Q: How does a binder grip a surface where hydrophobic side chains sit among charged groups and exposed backbone? The target is a bacterial sequence annotated as NAD(P)H-quinone oxidoreductase subunit I, chloroplastic, and the binder is a 93-residue minibinder.

Target: MSIKGWITVDERFCKGCELCVHFCPQQALGLAWDRLTPKGYHPVRLVDPERCTGCEVCAVVCPEGAITVYRQAPVRARRAPSLA

Starting binder: LPPIESPEEYVAAHRRIRDRLFARLRAIVDEPDAERRARAIMRETGREFNAAADAYEEYNSNEEAERILRREQRGQHREIRRLMRRIFRRDDQ

Predicted complex (target, then binder):
């Protein structure tokens, strides 16, 4: 089942290096070409938020540690008994 | 996947996936197609992270597990930076 995810980006640390853009398996990320951070970089953002599954890859590959990933669990989060 | 029933099990599963990722990346950094191989590894790793999160019903409500994992991830920035420079063949800084 697909889960909806999102990210936050700490723009004090993001340098617009595009590693997370290149590695996102859902191709949901891109640079915000219409803004600059105080350090003069174009920060990353979800350009296609509906594609994000919250898979953590972008946070793991970010060399600056600028990305935090969140997921919305399915509404069945209260119960998932193991029947196996 | 077997269900994950505690925050400790979730953290352990996430650590295994992450540690395996770094081991796989280290194994391919010197190959001529390292960038392509790294992309494939990341796609597989993303599926593994999603499967672990799907197995853990309380993922979004467990701030302690997420805090632990984010702290550990921040402690690995130097290694991931080094690996990514080698994979993308960037100059020294």
């Amino acid at each position: 089942m697909s889960i909806k995810g999102w990210i936050t980006v700490d723009e004090r640390f993001c340098k617009g290096c595009e590693l997370c853009v290149h590695f996102c398996p859902q191709q949901a990320l891109g640079l915000a070409w219409d803004r600059l951070t105080p350090k003069g970089y174009h920060p990353v953002r979800l350009v296609d938020p509906e594609r994000c599954t919250g898979c953590e890859v972008c946070a793991v590959v970010c060399p600056e540690g600028a990305i935090t990933v969140y997921r919305q669990a399915p509404v069945r989060a209260r119960r998932a008994p193991s029947l196996a | 996947l077997p269900p994950i029933e505690s925050p400790e099990e979730y953290v352990a599963a996430h650590r295994r996936i992450r540690d395996r990722l770094f081991a796989r990346l280290r194994a391919i950094v010197d190959e001529p197609d390292a960038e392509r191989r790294a992309r494939a590894i990341m796609r597989e790793t993303g599926r593994e992270f999603n499967a672990a999160a799907d197995a853990y019903e309380e993922y979004n409500s467990n701030e302690e597990a997420e805090r632990i994992l984010r702290r550990e991830q921040r402690g690995q920035h130097r290694e991931i930076r080094r690996l990514m420079r080698r994979i993308f063949r960037r100059d020294d800084q």

A: It has to cover the greasy patches while giving partners to the polar groups it buries. At the start, its second and third helices and the loop between them make most of the contacts. All structures and binding outcomes here are computed predictions, and none comes from an experiment.

Q: What does the binder substitution H77R do?

A: H77, on helix 3, rests against target G65. Predicted binding is essentially unchanged, so the starting sequence remains the working design. Arginine lies against target P63 instead. Binder R70 and Q73 gain hydrogen bonds while R81 loses one, and these shifts may roughly cancel.

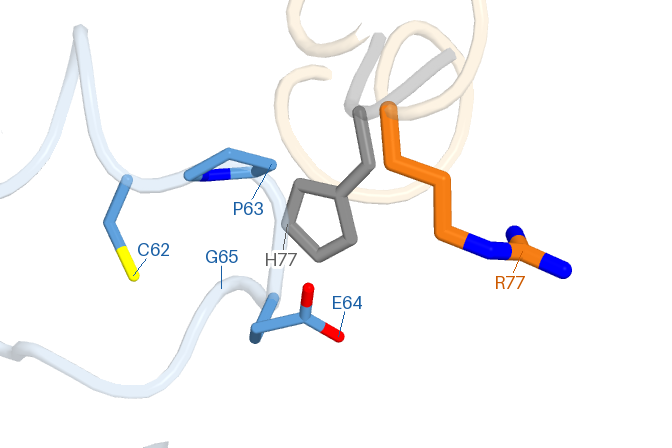
H77R near target C62, P63, E64 and G65, with the old side chain gray, the new one orange and target residues blue. Dashes in these pictures mark polar contacts in a single prediction; some don't hold up in repeat predictions, and the text doesn't count them.

Q: What about F49Y, on helix 2?

A: F49 touches target C55, E56 and V60. The tyrosine design is a poorer predicted binder and is set aside. The ring loses V60, and binder M84 loses target V61, although binder H14 reaches target E56. The added hydroxyl may displace the ring from a nonpolar contact.

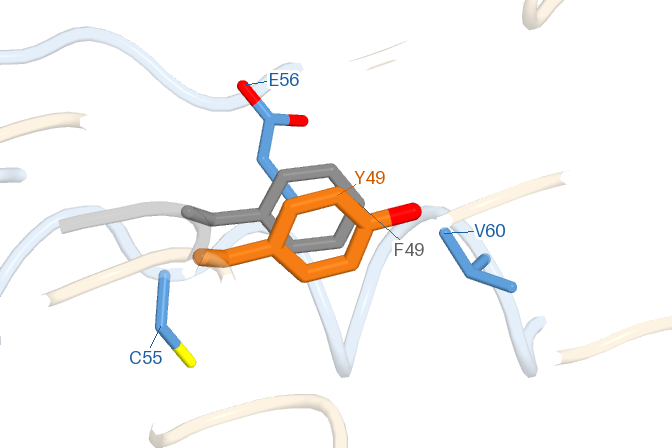
F49Y beside target C55, E56 and V60.

Q: And E57P, in the binder's loop?

A: E57 has no consistent target partner. Expected affinity stays about level, and glutamate is retained. Proline only grazes target P74, which suggests that this side chain contributes little to the interface.

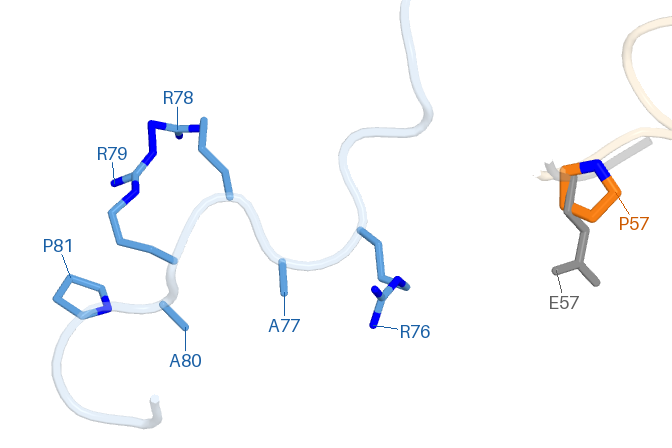
E57P with target residues R76 through P81.

Q: What happens when E66K reverses a charge on helix 3?

A: E66 also lacks a stable contact. The substitution is predicted to strengthen binding and enters the working design. Lysine lies along target T68 and Y70 and hydrogen-bonds to the V69 backbone. Binder Y59 gains contacts with the same strand, while a few others lapse elsewhere. Lysine probably suits the spot because its hydrocarbon stem can cover side chains while its amine donates a hydrogen bond, which a carboxylate cannot do.

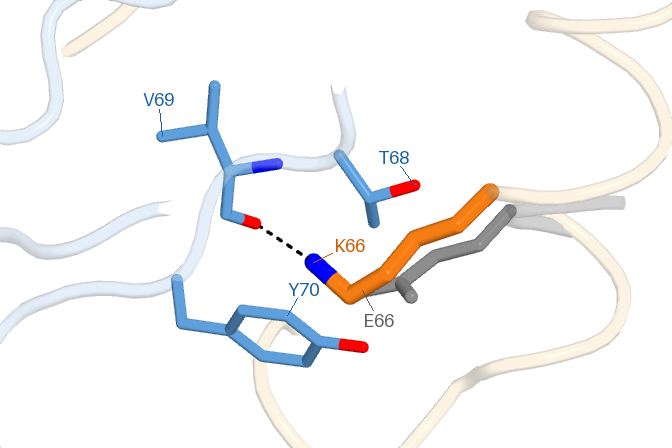
E66K near target T68, V69 and Y70, with the old binder overlaid on the new pose.

Q: How does E35Q compare with that design?

A: E35, on helix 2, makes no lasting contact with the target. The change is neutral for predicted binding and is not kept. Glutamine finds no partner either, so this charge seems to matter little.

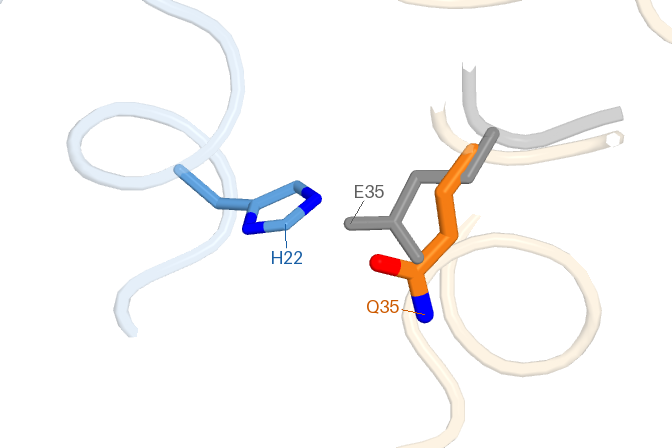
E35Q with target H22.

Q: What comes of R74N?

A: R74, on helix 3, leans on target F13 and E64 and hydrogen-bonds to the G65 backbone. Asparagine is expected to reduce affinity, so arginine stays. The backbone bond survives, but the F13 and E64 contacts go, probably because the shorter side chain cannot span the distance.

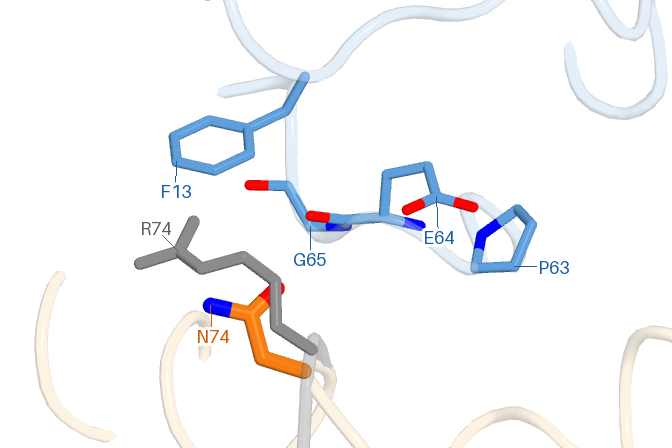
R74N near target F13, P63, E64 and G65.

Q: And I80W, further along that helix?

A: I80 sits against target P63. This is a predicted loss and is dropped. Tryptophan keeps P63 and adds contact with target V61, including a backbone hydrogen bond. However, binder Q73 loses its bond to target A59, and binder M84 loses target V61. The bulky ring may make its contacts at its neighbors' expense.

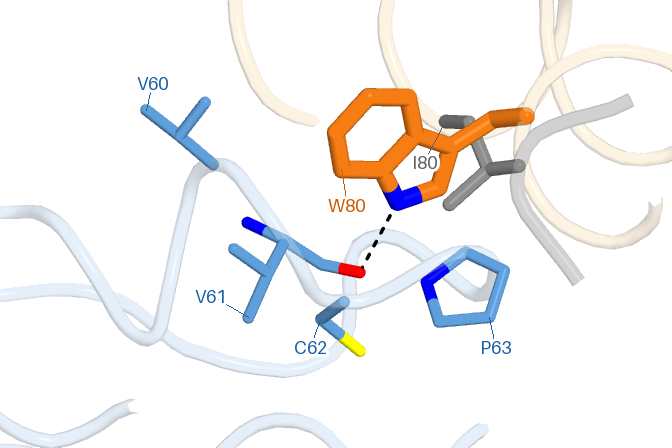
I80W beside target V60, V61, C62 and P63.

Q: How does R74E fare?

A: The working design still has R74 touching target F13, E64 and G65. Glutamate is predicted to weaken binding and is not adopted. It holds none of those contacts, and target E64 may repel it. Together with the asparagine result, this suggests that arginine's reach matters, perhaps along with its charge.

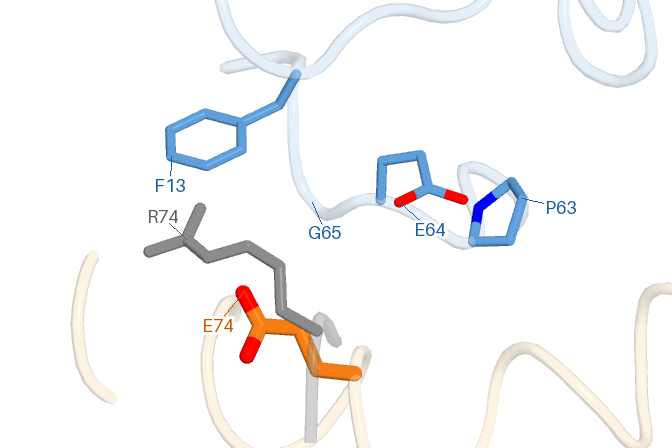
R74E near target F13, P63, E64 and G65.

Q: What does R18E do on helix 1?

A: R18 touches target V60. The design is a poorer predicted binder, so R18 remains. Glutamate still touches V60, and the contacts do not explain the difference.

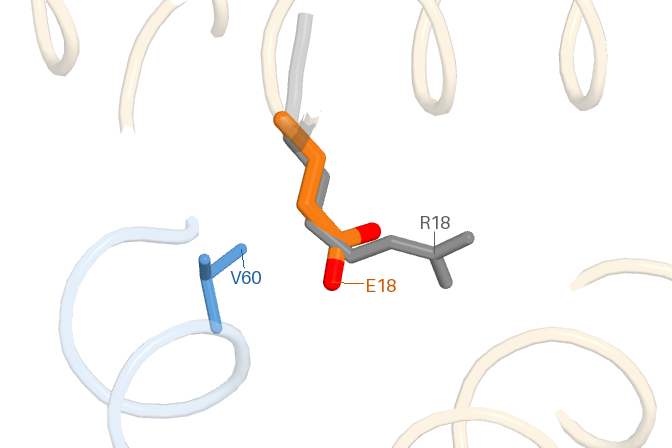
R18E beside target V60.

Q: What about an aromatic ring through K66Y?

A: K66 engages target T68, Y70 and the V69 backbone. Tyrosine is expected to reduce affinity, and lysine stays. The ring preserves T68 and the backbone bond but loses Y70, as do binder Y59 and N60. Lysine may therefore help seat the binder's loop against the target strand.

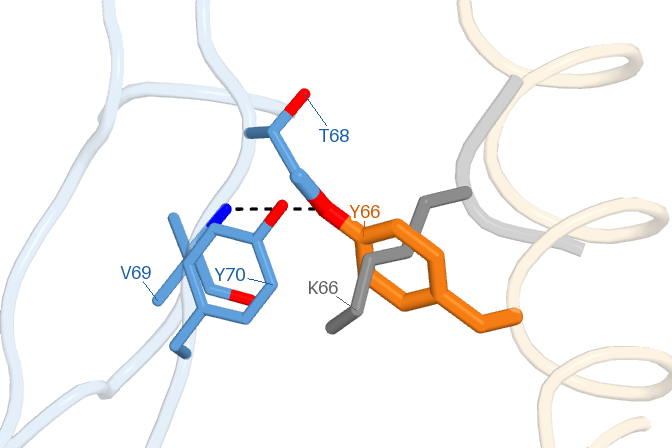
K66Y near target T68, V69 and Y70.

Q: How does M42R turn out?

A: M42, on helix 2, meets the hydrophobic target residues F23, V57 and V61. Predicted affinity hardly moves, and methionine is kept. Arginine retains F23 but trades the valines for target P25 and a hydrogen bond to the H22 backbone, while binder L25 also reaches F23. The new contacts plausibly offset the lost ones.

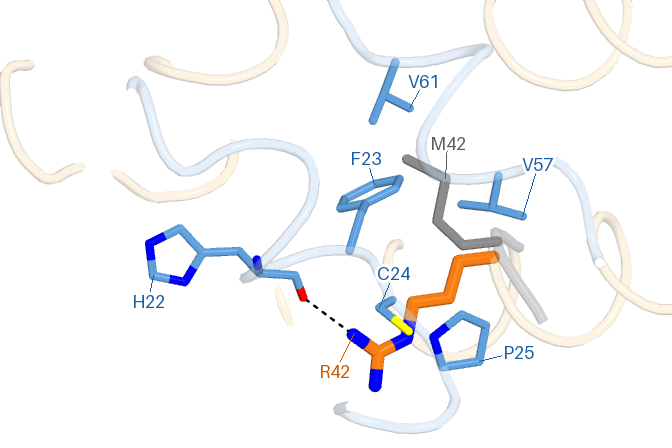
M42R among target H22, F23, C24, P25, V57 and V61.

Q: And arginine through F49R?

A: In the working design, F49 lies against target E56 and V60. The predicted loss is large, and the substitution is discarded. Arginine touches both residues and even forms a salt bridge with E56, so contacts alone do not account for it. A likely cost is stripping water from a charged group where a nonpolar ring fits.

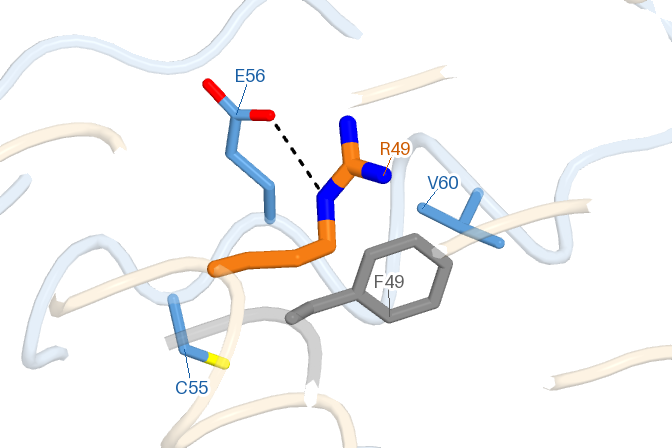
F49R beside target C55, E56 and V60.

Q: What is the effect of R70W?

A: R70, on helix 3, touches target G65 and hydrogen-bonds to T68. Tryptophan is predicted to weaken binding and is left out. It merely brushes G65 and loses the T68 bond, while binder E63 loses its hold on target Y70. A rigid ring apparently cannot replace a flexible hydrogen-bond donor here.

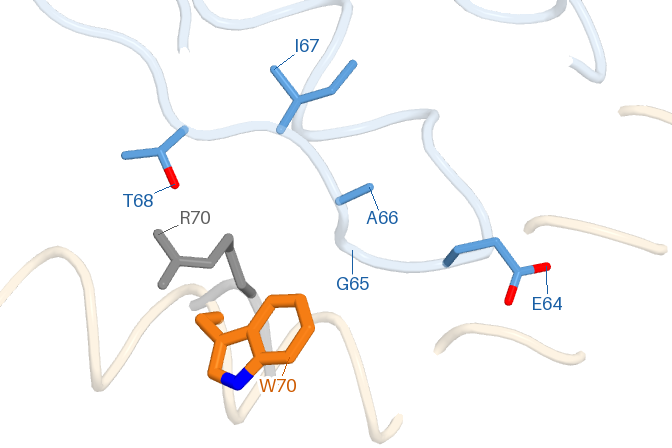
R70W with target E64, G65, A66, I67 and T68.

Q: What about N50D, on helix 2?

A: In the working design, N50 touches target C55. The two designs are comparable in predicted binding, so nothing is carried forward. Aspartate is similar in size and keeps the same contact, with its charge finding no evident partner.

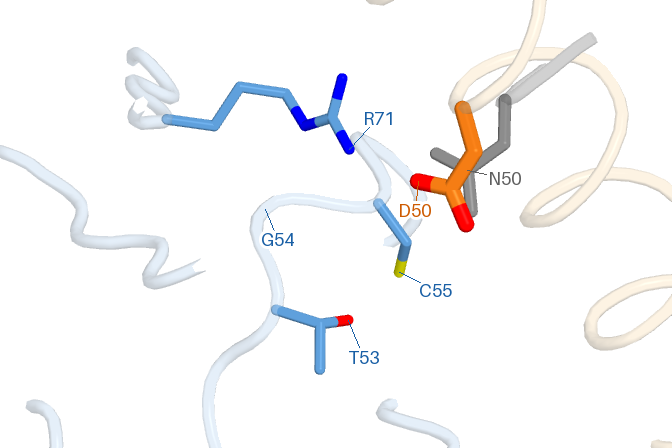
N50D near target T53, G54, C55 and R71.

Q: How does the binder's loop respond to N60R?

A: N60 rests on target Y70 and hydrogen-bonds to the R71 backbone. The result is a poorer predicted binder, and asparagine stays. Arginine gives up both contacts for target A73, and binder Y59 also loses Y70. The longer side chain probably overshoots a backbone partner that asparagine meets comfortably.

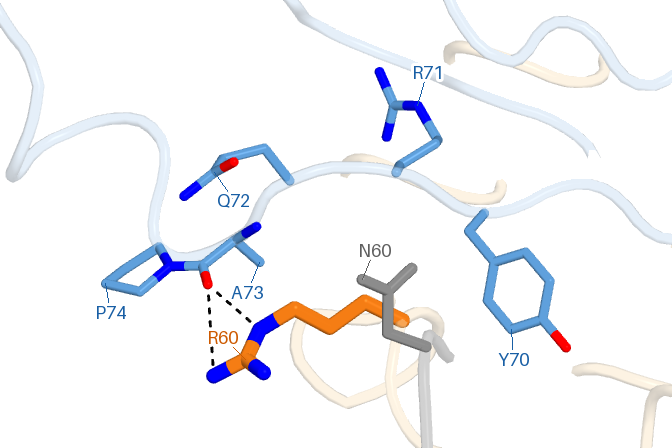
N60R with target Y70, R71, Q72, A73 and P74.

Q: What happens with F49V?

A: F49 again starts against target E56 and V60. Valine is expected to reduce affinity sharply and is not kept. It touches E56 but no longer reaches V60. Taken with tyrosine and arginine, this suggests that the position needs a side chain that is both large and nonpolar.

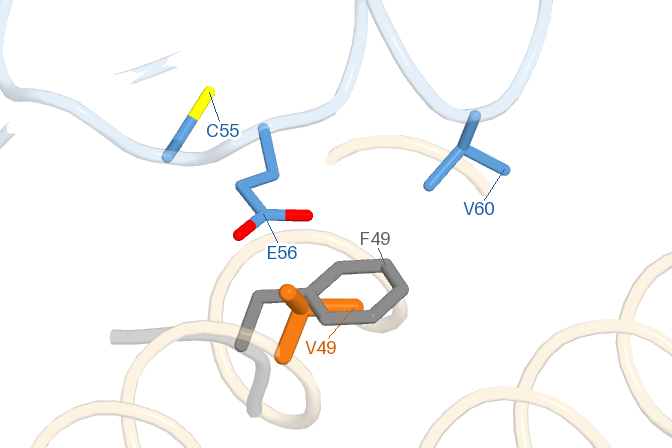
F49V beside target C55, E56 and V60.

Q: And N50L?

A: N50 has only its contact with target C55. Leucine brings a predicted gain and joins the working design. It spreads across target T53, G54, C55 and R71, although binder A53 loses R71. Its branched hydrocarbon probably covers this patch better than asparagine or aspartate, and costs less to remove from water.

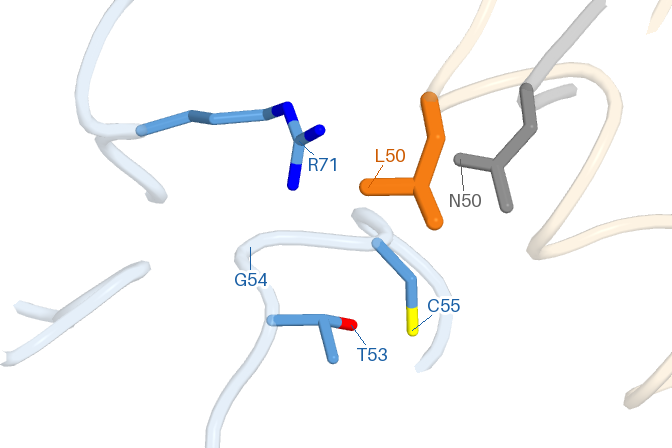
N50L near target T53, G54, C55 and R71.

Q: What does D54W do, one helical turn away?

A: D54 forms a salt bridge with target R71 and also touches P74. Tryptophan is predicted to weaken binding greatly, so aspartate remains. The ring meets target I3 and P74, but the salt bridge disappears. Target R71 leaves binder L50 and bonds to the backbone of binder A53 and Y56. Aspartate likely both pairs with that arginine and positions it against the leucine.

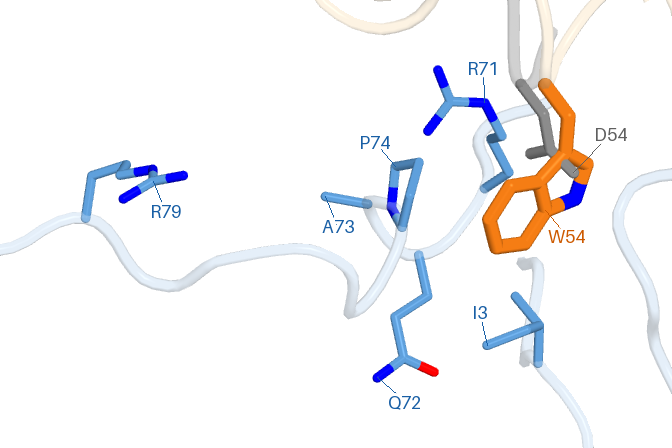
D54W with target I3, R71, Q72, A73, P74 and R79.

Q: Which design is best overall?

A: The one carrying E66K and N50L is a far better predicted binder than the start, and its interface is modelled with confidence.

Final binder: LPPIESPEEYVAAHRRIRDRLFARLRAIVDEPDAERRARAIMRETGREFLAAADAYEEYNSNEEAKRILRREQRGQHREIRRLMRRIFRRDDQ

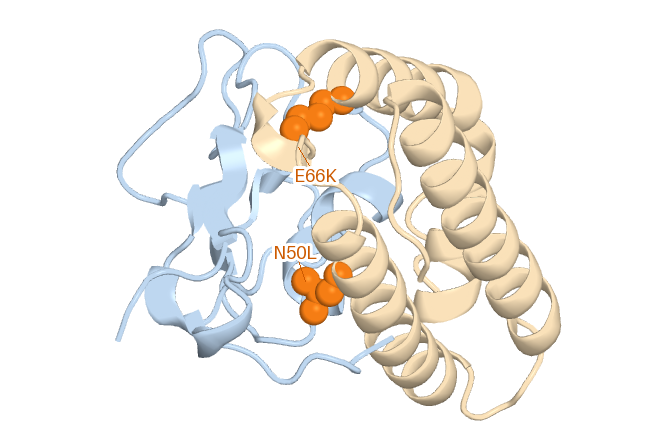
The whole final complex, with the target pale blue, the binder pale orange and the E66K and N50L side chains as orange spheres.

Q: So what does this target want from a binder?

A: On binder helix 2, the predictions favor a large nonpolar ring at 49 against target E56 and V60, leucine at 50 over target T53 to C55, and aspartate at 54 paired with target R71. In the binder's loop and helix 3, they favor hydrogen-bonding side chains of suitable length: asparagine at 60, lysine at 66 and arginines at 70 and 74, which together follow the target from E64 to R71. Arginine is also preferred to glutamate at binder position 18.

Binder M42, M84 and F88 cover the hydrophobic patch around target F23, although position 42 tolerates arginine and the other two are untested. The predictions argue against shrinking binder F49 or making it polar, shortening R74, lengthening N60, or placing bulky aromatics at 54, 66, 70 or 80. A new hydrogen bond or salt bridge has to be weighed against the packing it replaces and the neighboring contacts it disturbs.